# Fitting an antibody Fv to a DprA winged helix domain

The binder covered a surface made of two helices, the loop between them, a short stretch of sheet and a loop near the C-terminus. That surface belonged to a DprA winged helix domain-containing protein from Acidithiobacillus.

Target sequence: MDRLTLQDRDRVIACLRAGPMTVAEISKQLHLSASRINNIILDMERHSQVHALRCVKSIRGHPVNLWALKTIPLEHTQ

Starting Fv: VH: EVQLVQSGAEVKKPGESLKISCKGSGYTFTIYFMHWVRQAPGQRLEWMGSILSDTGNPAYNQKFKDRFVFSLDTSVSTAYLQISSLKAEDTAVYYCARQPTIEDIYWGQGTTVTVSS VL: DIQMTQSPSSVSASVGDRVTITCSASQGIGKYLNWYQQKPGKAPKLLIYHASYLQSGVPSRFSGSGSGTDFTLTISSLQPEDFATYYCQYNGASSRTFGGGTKLEIK

This is the structural model for those sequences.
């Protein structure tokens, strides 16, 4: 995973830390293409970092995943 | 300590505009959502939307997509809510809330806005 | 959009009582639900996040449970300082709906 992809992955994680999101929602928030976000999400899923919480309908009626971090980060102050 | 300090109370007439500030301290260099929440007298809390610190991109609740503008100046750690064409129904307390994570939500003290003819 | 229905709208109880407040979501929201306490003239205070996690500094008499659509907030032994309005909230990124609130009054 190249350096730019790692930077965008951290931004995706930061969004998901506040709650579950679809790829379209993350794409809009980060001003990154849905294709790029989807690639990041699929890579994170392969590494067990995210999971589909449930399936929802997009505005066009297609089923899409609502993604969430696989473990809720209960981070200590460090 | 994380603190959010909002600008003072406003008394306005219909048709005027205002800009509420929310100055944060006790944090830097992190990605967070800044939320705006309003509460009309005797009513429930109402999420208006948010702005992402990373991009400055706002996301609005559909009810608040008109007349309400969120902005963020990260150089002074200050978020803004601008309301144009004020209506009597905009009378409420407006809160900012900073959320870097699901468990870290920090609220401003609220800004009381009164809109009366 | 997710609608949050909160019950009861008000409750009158005595110090020492056990109080239970419920919240129902119109669709499954997993455990993405917060509980807030709000006293008159004050900003909301986060009590419970992710359905059941107690926020730092919140007394252990508060607890939350539930998953999916049905959630509860319980105060095991009511104290005078617990007089407030309680709100549940779905904590999604683009839909952060609050319940209608439950006003807790001390008899």
């Amino acid at each position: 995973m190249d350096r730019l992809t790692l930077q965008d992955r951290d931004r995706v994680i930061a969004c998901l830390r506040a709650g579950p999101m679809t790829v379209a929602e993350i794409s809009k928030q980060l001003h990154l293409s849905a294709s790029r976000i989807n690639n990041i999400i699929l890579d994170m899923e392969r590494h067990s970092q995210v999971h589909a919480l449930r399936c929802v309908k997009s505005i066009r009626g297609h089923p899409v995943n609502l993604w969430a971090l696989k473990t809720i980060p209960l981070e200590h102050t460090q | 300590e994380v603190q959010l300090v909002q600008s003072g109370a406003e008394v306005k007439k219909p048709g005027e505009s205002l800009k509420i500030s929310c100055k944060g301290s006790g944090y830097t260099f992190t990605i967070y959502f800044m939320h705006w929440v309003r509460q009309a007298p005797g009513q429930r809390l109402e999420w208006m939307g948010s702005i992402l610190s990373d991009t400055g991109n706002p996301a609005y609740n559909q009810k608040f997509k008109d007349r309400f503008v969120f902005s963020l100046d990260t150089s002074v750690s200050t978020a803004y809510l601008q309301i144009s064409s004020l209506k009597a129904e905009d009378t409420a307390v407006y809160y900012c809330a900073r959320q870097p994570t699901i468990e870290d939500i920090y609220w401003g003290q609220g800004t009381t806005v009164t809109v009366s003819s | 959009d997710i609608q949050m229905t909160q019950s009861p709208s008000s409750v009158s109880a005595s110090v020492g009582d056990r109080v239970t407040i419920t919240c129902s979501a119109s669709q499954g929201i997993g455990k993405y639900l917060n509980w807030y306490q709000q006293k008159p003239g004050k900003a909301p205070k986060l009590l419970i996040y992710h359905a059941s996690y107690l926020q730092s500094g919140v007394p252990s008499r508060f607890s939350g449970s539930g998953s999916g659509t049905d959630f509860t907030l319980t105060i095991s032994s009511l104290q005078p300082e617990d007089f407030a309005t309680y709100y549940c909230q779905y904590n999604g990124a683009s839909s952060r709906t609050f319940g209608g609130g439950t006003k807790l009054e001390i008899k």

All structures and effects on binding described here came from computer prediction, not from experiment. Binder residues are marked HC (heavy chain) or LC (light chain), and unmarked residues are the target's. Numbering runs sequentially along each chain, not by an antibody scheme. Each mutant was built on and compared with the incumbent, the best design up to that point.

## The helical face and its borders

Predicted binding for HC Q99W/T101D with LC G92L was far weaker than for the starting design. HC Q99 had rested against A18, HC T101 against R17, and LC G92 had grazed P20. The mutant could not be placed reliably on the target. Tryptophan and leucine may have crowded this region, but no single mutation could be blamed.

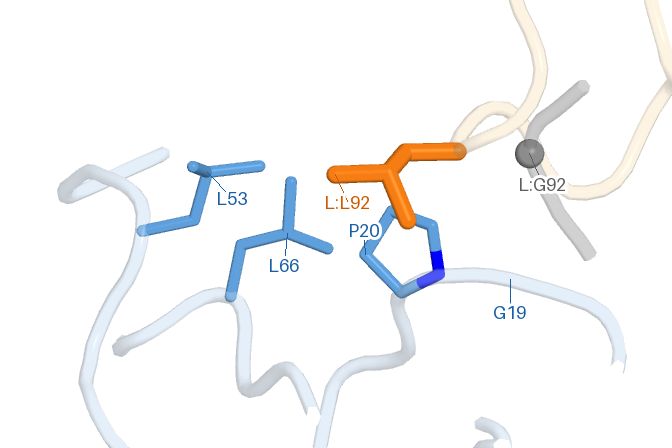
LC G92L near G19, P20, L53 and L66, overlaid on the earlier pose, with the old side chain gray, the new one orange and target residues blue. Here and below, any dashes link polar atoms that lie close in one sampled model; the text follows the consensus of the predictions, so the two can differ.

For HC E103K with LC Y49K, computed affinity fell sharply. HC E103 had brushed P73, and the framework residue LC Y49 had brushed L74. No dependable pose emerged, perhaps because the positively charged lysines suited these nonpolar neighbours poorly.

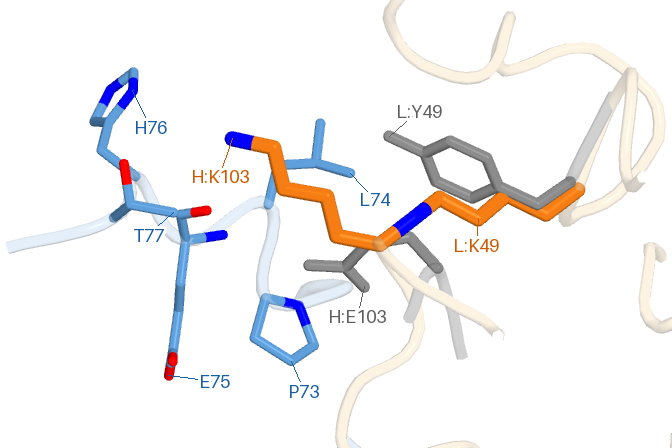
HC E103K and LC Y49K overlaid on the earlier pose, beside the target segment P73 to T77.

With HC I31G/P100V/I102L applied, predicted binding was reduced. HC I31 had covered R11 and A14, HC P100 had lightly met A14 and R17, and HC I102 had shared a backbone hydrogen bond with R17. Glycine removed a packing side chain, a plausible cost, although the mutant's position was too uncertain to confirm it.

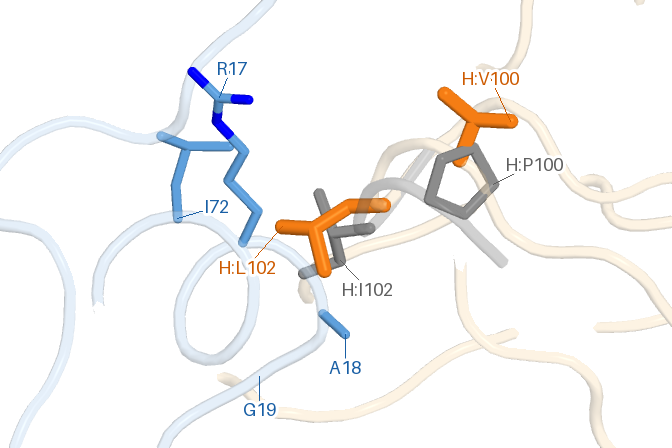
HC I102L and P100V overlaid on the earlier pose, with R17, A18, G19 and I72.

Once HC I31V/F33L and LC R96L were in the sequence, modelled affinity was much lower. Besides shortening HC I31, the changes removed the HC F33 ring from C15, A18 and Q29, and the LC R96 hydrogen bond to the A18 backbone. No clear binding mode remained. Smaller aliphatic residues probably filled the space less well, and a leucine side chain cannot donate a hydrogen bond.

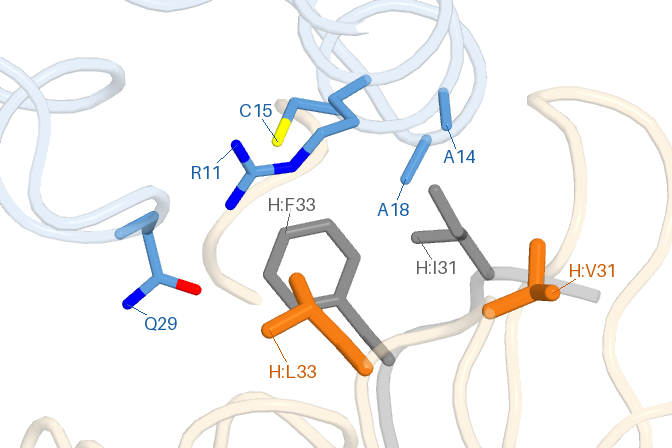
HC F33L and I31V overlaid on the earlier pose, with R11, A14, C15, A18 and Q29.

HC Q99K with LC S94F left the Fv a far weaker binder in the prediction. Lysine put a charge where HC Q99 had met A18, while phenylalanine removed the LC S94 hydroxyl that could hydrogen-bond to E25. Either might have been responsible, and the pose was unresolved.

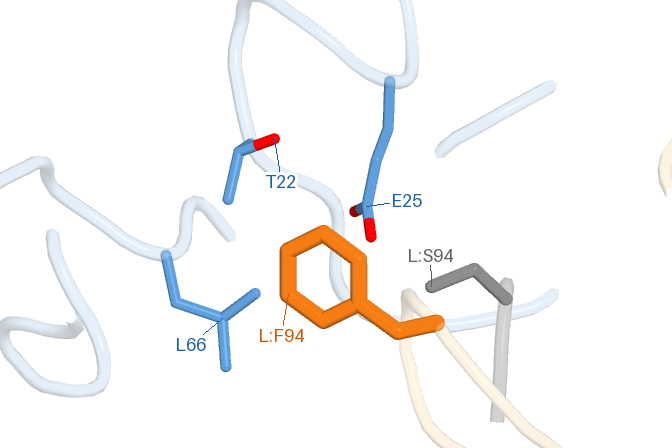
LC S94F overlaid on the earlier pose, with T22, E25 and L66.

## Around R17 and the strands

Predicted binding for HC T101D with LC G30T/A93E was far stronger than for the incumbent. LC G30 had only skimmed the target's L53, whereas threonine lay against both L53 and R54. LC E93 exchanged alanine's contact with M21 for a salt bridge to R54. HC D101 stayed against R17, and HC L52 picked up C15.

Added packing and acids near arginines were likely explanations, though their shares could not be separated. HC T101D had also been in the first mutant, so it was evidently not ruinous in itself. All three mutations were carried forward.

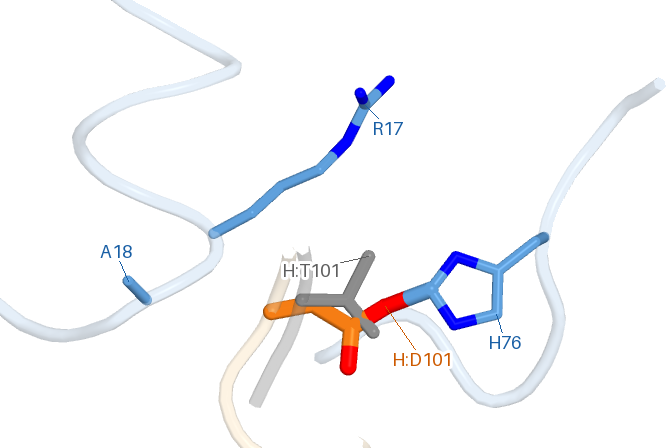
HC T101D with R17, A18 and H76.

For HC P100A with LC Y53L, computed affinity improved. HC A100 kept only a faint contact with R17, LC L53 did not hold tyrosine's contact with L74, and HC L52 lost C15. The contacts therefore did not explain the gain, although replacing proline may have relaxed CDR-H3. This mutant became the incumbent.

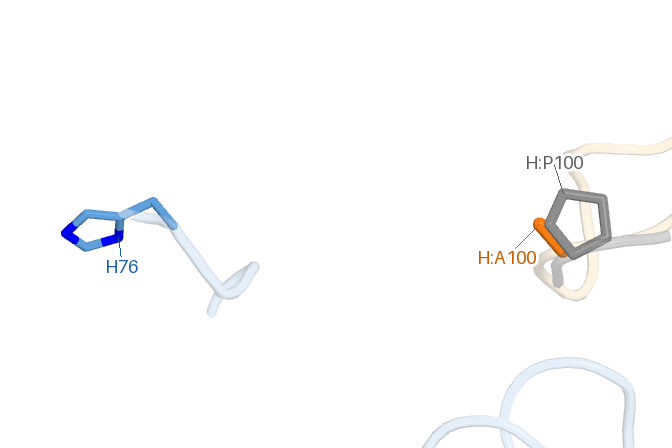
HC P100A with H76.

## The CDR-H2 edge

With HC D54P/I102T applied, predicted binding was greatly reduced. HC D54 had lain against R11 and formed a salt bridge with it, but proline made no lasting contact, and HC T55 slipped off L30. HC T102 kept the backbone hydrogen bond to R17 and added another to that residue's backbone. The loss of the charge pair, or of isoleucine's nonpolar bulk, apparently outweighed this addition.

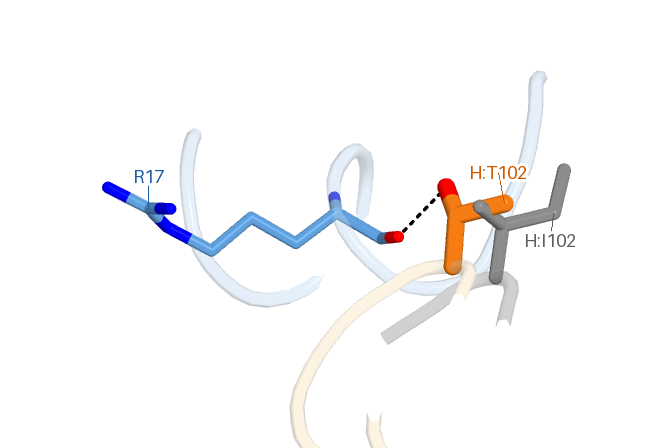
HC I102T with R17.

Once HC A59Y and LC S94N/R96L were in the sequence, modelled affinity was much lower. HC A59 had just reached Q29, while LC S94 and LC R96 had hydrogen-bonded to E25 and the A18 backbone. The mutant found no convincing orientation. LC R96L had again accompanied a large loss, which suggested a role for the arginine without isolating it.

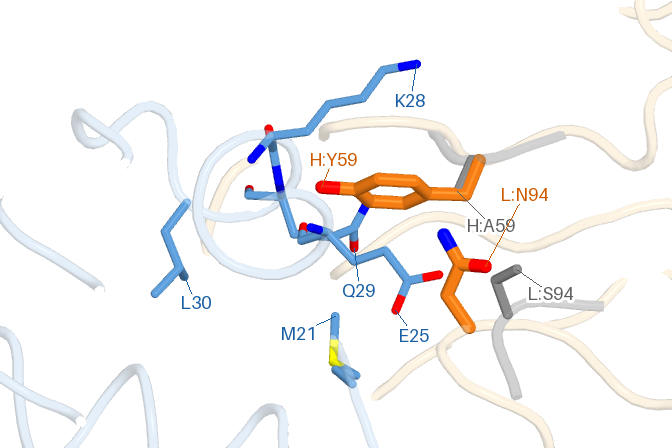
HC A59Y and LC S94N overlaid on the earlier pose, with M21, E25, K28, Q29 and L30.

HC P58S left the Fv a weaker binder in the prediction. Proline had grazed Q29, serine grazed K28 and Q29, and LC S94 gained a backbone hydrogen bond to E25. Nothing in these contacts accounted for the decline. The proline may have helped to hold CDR-H2 in shape.

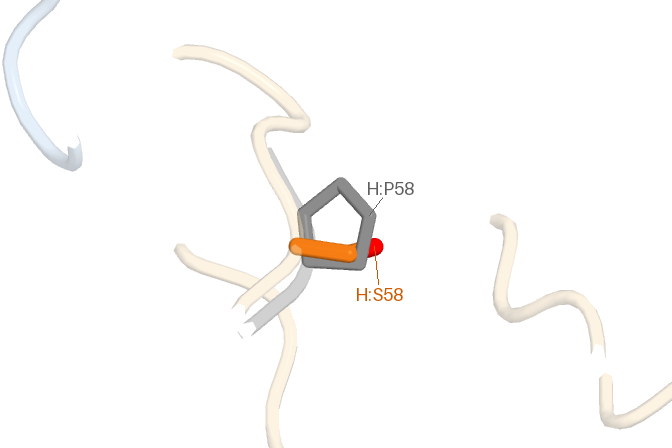
HC P58S, with no target residue near enough to be drawn.

Predicted binding for HC I31K/N57L was weaker than for the incumbent. HC K31 kept A14 but lost R11, whose positive charge may have repelled it. HC N57 had hydrogen-bonded to H31 and the backbones of K28 and Q29. Leucine still lay against H31 but could bond only through its own backbone, to Q29.

The surrounding loop also changed partners. HC T55 left Q29 and L30 for R11, HC L52 lost Q29, HC A59 gained it, and the HC P58 backbone bonded to H31. The new arrangement seemingly did not repay the losses.

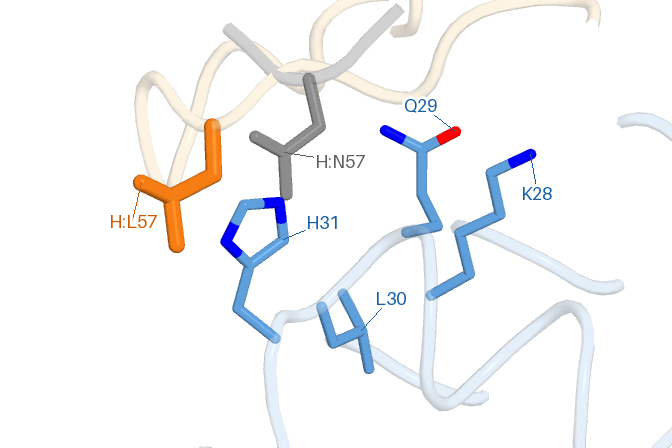
HC N57L with K28, Q29, L30 and H31.

## The C-terminal loop and the neighbouring CDRs

For HC E103N, computed affinity improved. In the incumbent, glutamate had no persistent target contact, whereas asparagine settled against P73. A neutral amide is easier to bury against proline than a carboxylate, and it may also have avoided repulsion from nearby E75. The mutation was carried forward.

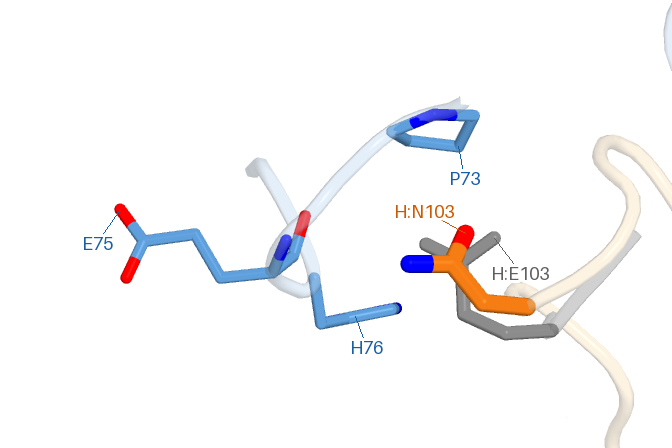
HC E103N with P73, E75 and H76.

With HC F33I/D54Y and LC Y32F applied, predicted binding was greatly reduced. The changes removed the HC F33 ring from C15, A18 and Q29, the HC D54 charge from R11, and the hydroxyl of LC Y32, a residue nestled among the target's P20, L53, A68 and I72. The pose became uncertain, and the three effects could not be untangled.

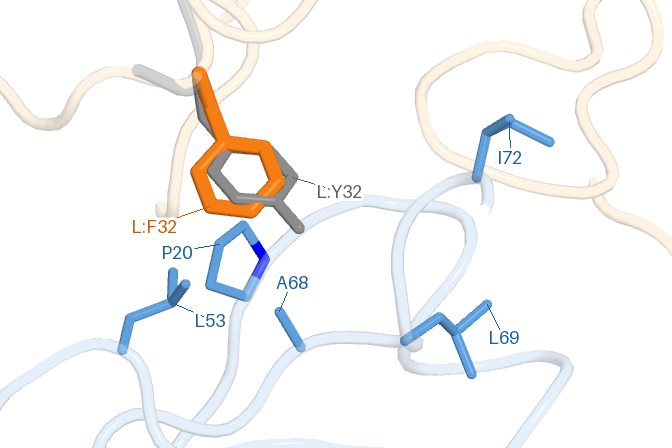
LC Y32F with the target's P20, L53, A68, L69 and I72.

Once HC L52G/D104Y and LC Y49F were in the sequence, modelled affinity was much lower. HC L52 had leaned on Q29, while HC D104 had made no regular contact. LC Y49 had by then come to rest against P73 and hydrogen-bond to its backbone, a bond phenylalanine could not supply. Without a trustworthy pose, this remained only one possible cause.

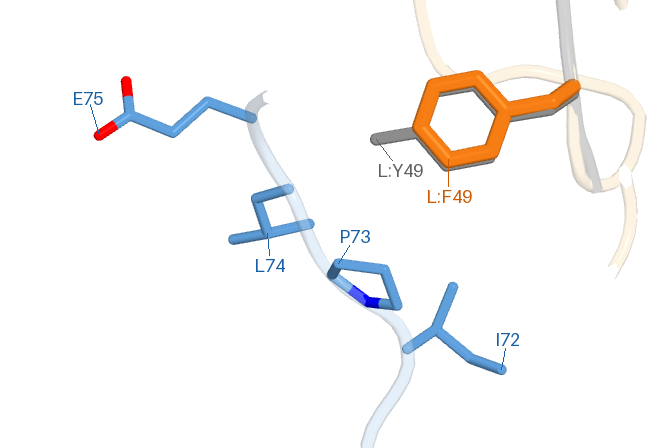
LC Y49F overlaid on the earlier pose, with I72, P73, L74 and E75.

LC Y49M left the Fv a far weaker binder in the prediction. Methionine kept neither the packing nor the hydrogen bond at P73, and HC N103 lost its hold there too. This single mutation suggested that the tyrosine both gripped the loop and positioned it for the heavy chain, consistent with the losses in mutants carrying lysine or phenylalanine there.

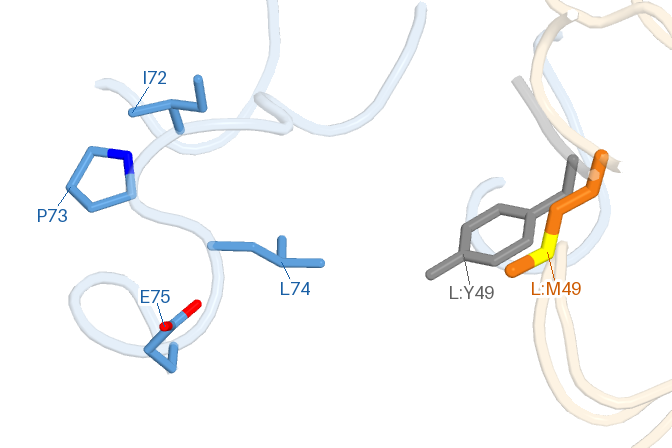
LC Y49M with I72, P73, L74 and E75.

Predicted binding for HC A100L was weaker than for the incumbent. Where alanine had only brushed R17, leucine formed a backbone hydrogen bond to it. LC S94 also gained packing against E25, but HC T55 lost its bond to the Q29 backbone. The larger side chain may have shifted the fit, in line with the earlier mutant carrying valine at this position.

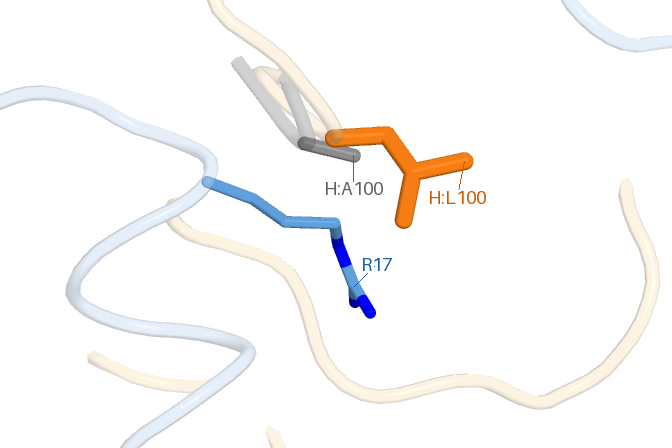
HC A100L with R17.

For HC Q99L/N103D with LC T30E, computed affinity fell sharply. The replaced residues had contacted A18, P73, and the target's L53 and R54, respectively, and no reliable placement survived. Aspartate restored a negative charge near P73 and E75, a reasonable suspect, although the other mutations also disturbed established contacts.

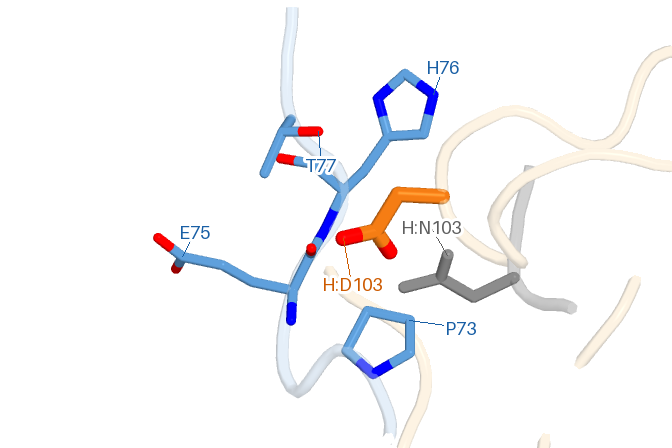
HC N103D overlaid on the earlier pose, with P73, E75, H76 and T77.

With HC N57L/N103W and LC G28E applied, predicted binding was roughly maintained. HC W103 extended the contact at P73 to L74 and E75. HC L57 traded asparagine's bond to the K28 backbone for contact with H31 and a bond from its own backbone to Q29. LC E28 kept glycine's backbone bond to R54.

Elsewhere, HC D101 gained a salt bridge to R17 and contact with P73, and HC I102 reached A18. However, LC Y49 lost its bond to P73, LC Y32 lost I72, and LC L53 lost a contact with L74 that it had made in the incumbent. Gains and losses seemed to cancel, and the incumbent stayed.

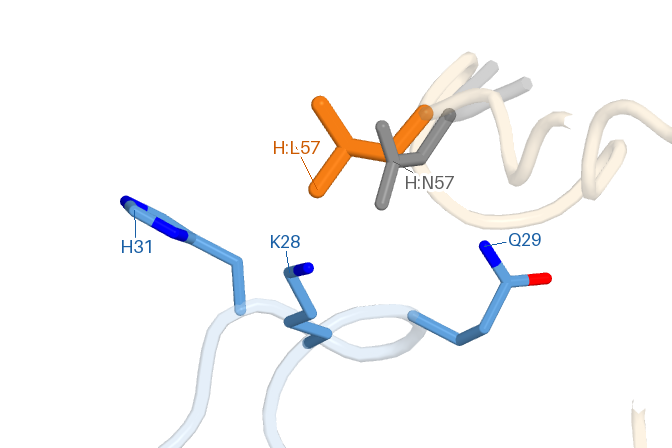
HC N57L with K28, Q29 and H31.

## What the target asked of a binder

The best design carried HC P100A/T101D/E103N and LC G30T/Y53L/A93E. It had a confidently modelled interface and was predicted to bind far better than the starting Fv.

Final Fv: VH: EVQLVQSGAEVKKPGESLKISCKGSGYTFTIYFMHWVRQAPGQRLEWMGSILSDTGNPAYNQKFKDRFVFSLDTSVSTAYLQISSLKAEDTAVYYCARQADINDIYWGQGTTVTVSS VL: DIQMTQSPSSVSASVGDRVTITCSASQGITKYLNWYQQKPGKAPKLLIYHASLLQSGVPSRFSGSGSGTDFTLTISSLQPEDFATYYCQYNGESSRTFGGGTKLEIK

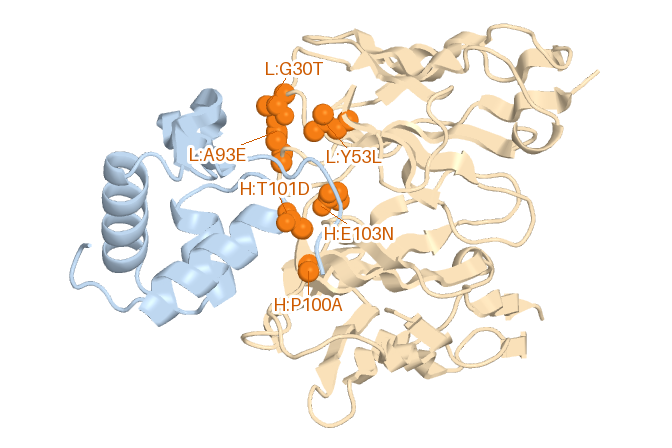
The whole final complex, with the target pale blue, the binder pale orange and side chains that differ from the start as orange spheres.

The clearest evidence came from single mutations. The predictions favored tyrosine at LC 49 and a neutral residue at HC 103, both against P73, along with a small side chain at HC 100 and proline at HC 58.

The remaining preferences rested on combined mutations. On the helical face, the predictions favored nonpolar packing from HC I31 and HC F33, an acid at HC 54 facing R11, and HC Q99 beside A18. They also favored keeping hydrogen-bonding side chains at LC S94 and LC R96, for E25 and the A18 backbone. Along the strands, LC Y32 and LC T30 supplied packing. Acids at HC 101 and LC 93 arrived with the largest gain, although the LC E93 salt bridge to R54 was not evident in the final model.

The changes to avoid were charge at HC 103, bulk at HC 100 and loss of the LC 49 tyrosine. Extra contacts alone did not ensure better predicted binding, especially when they came at the expense of existing ones.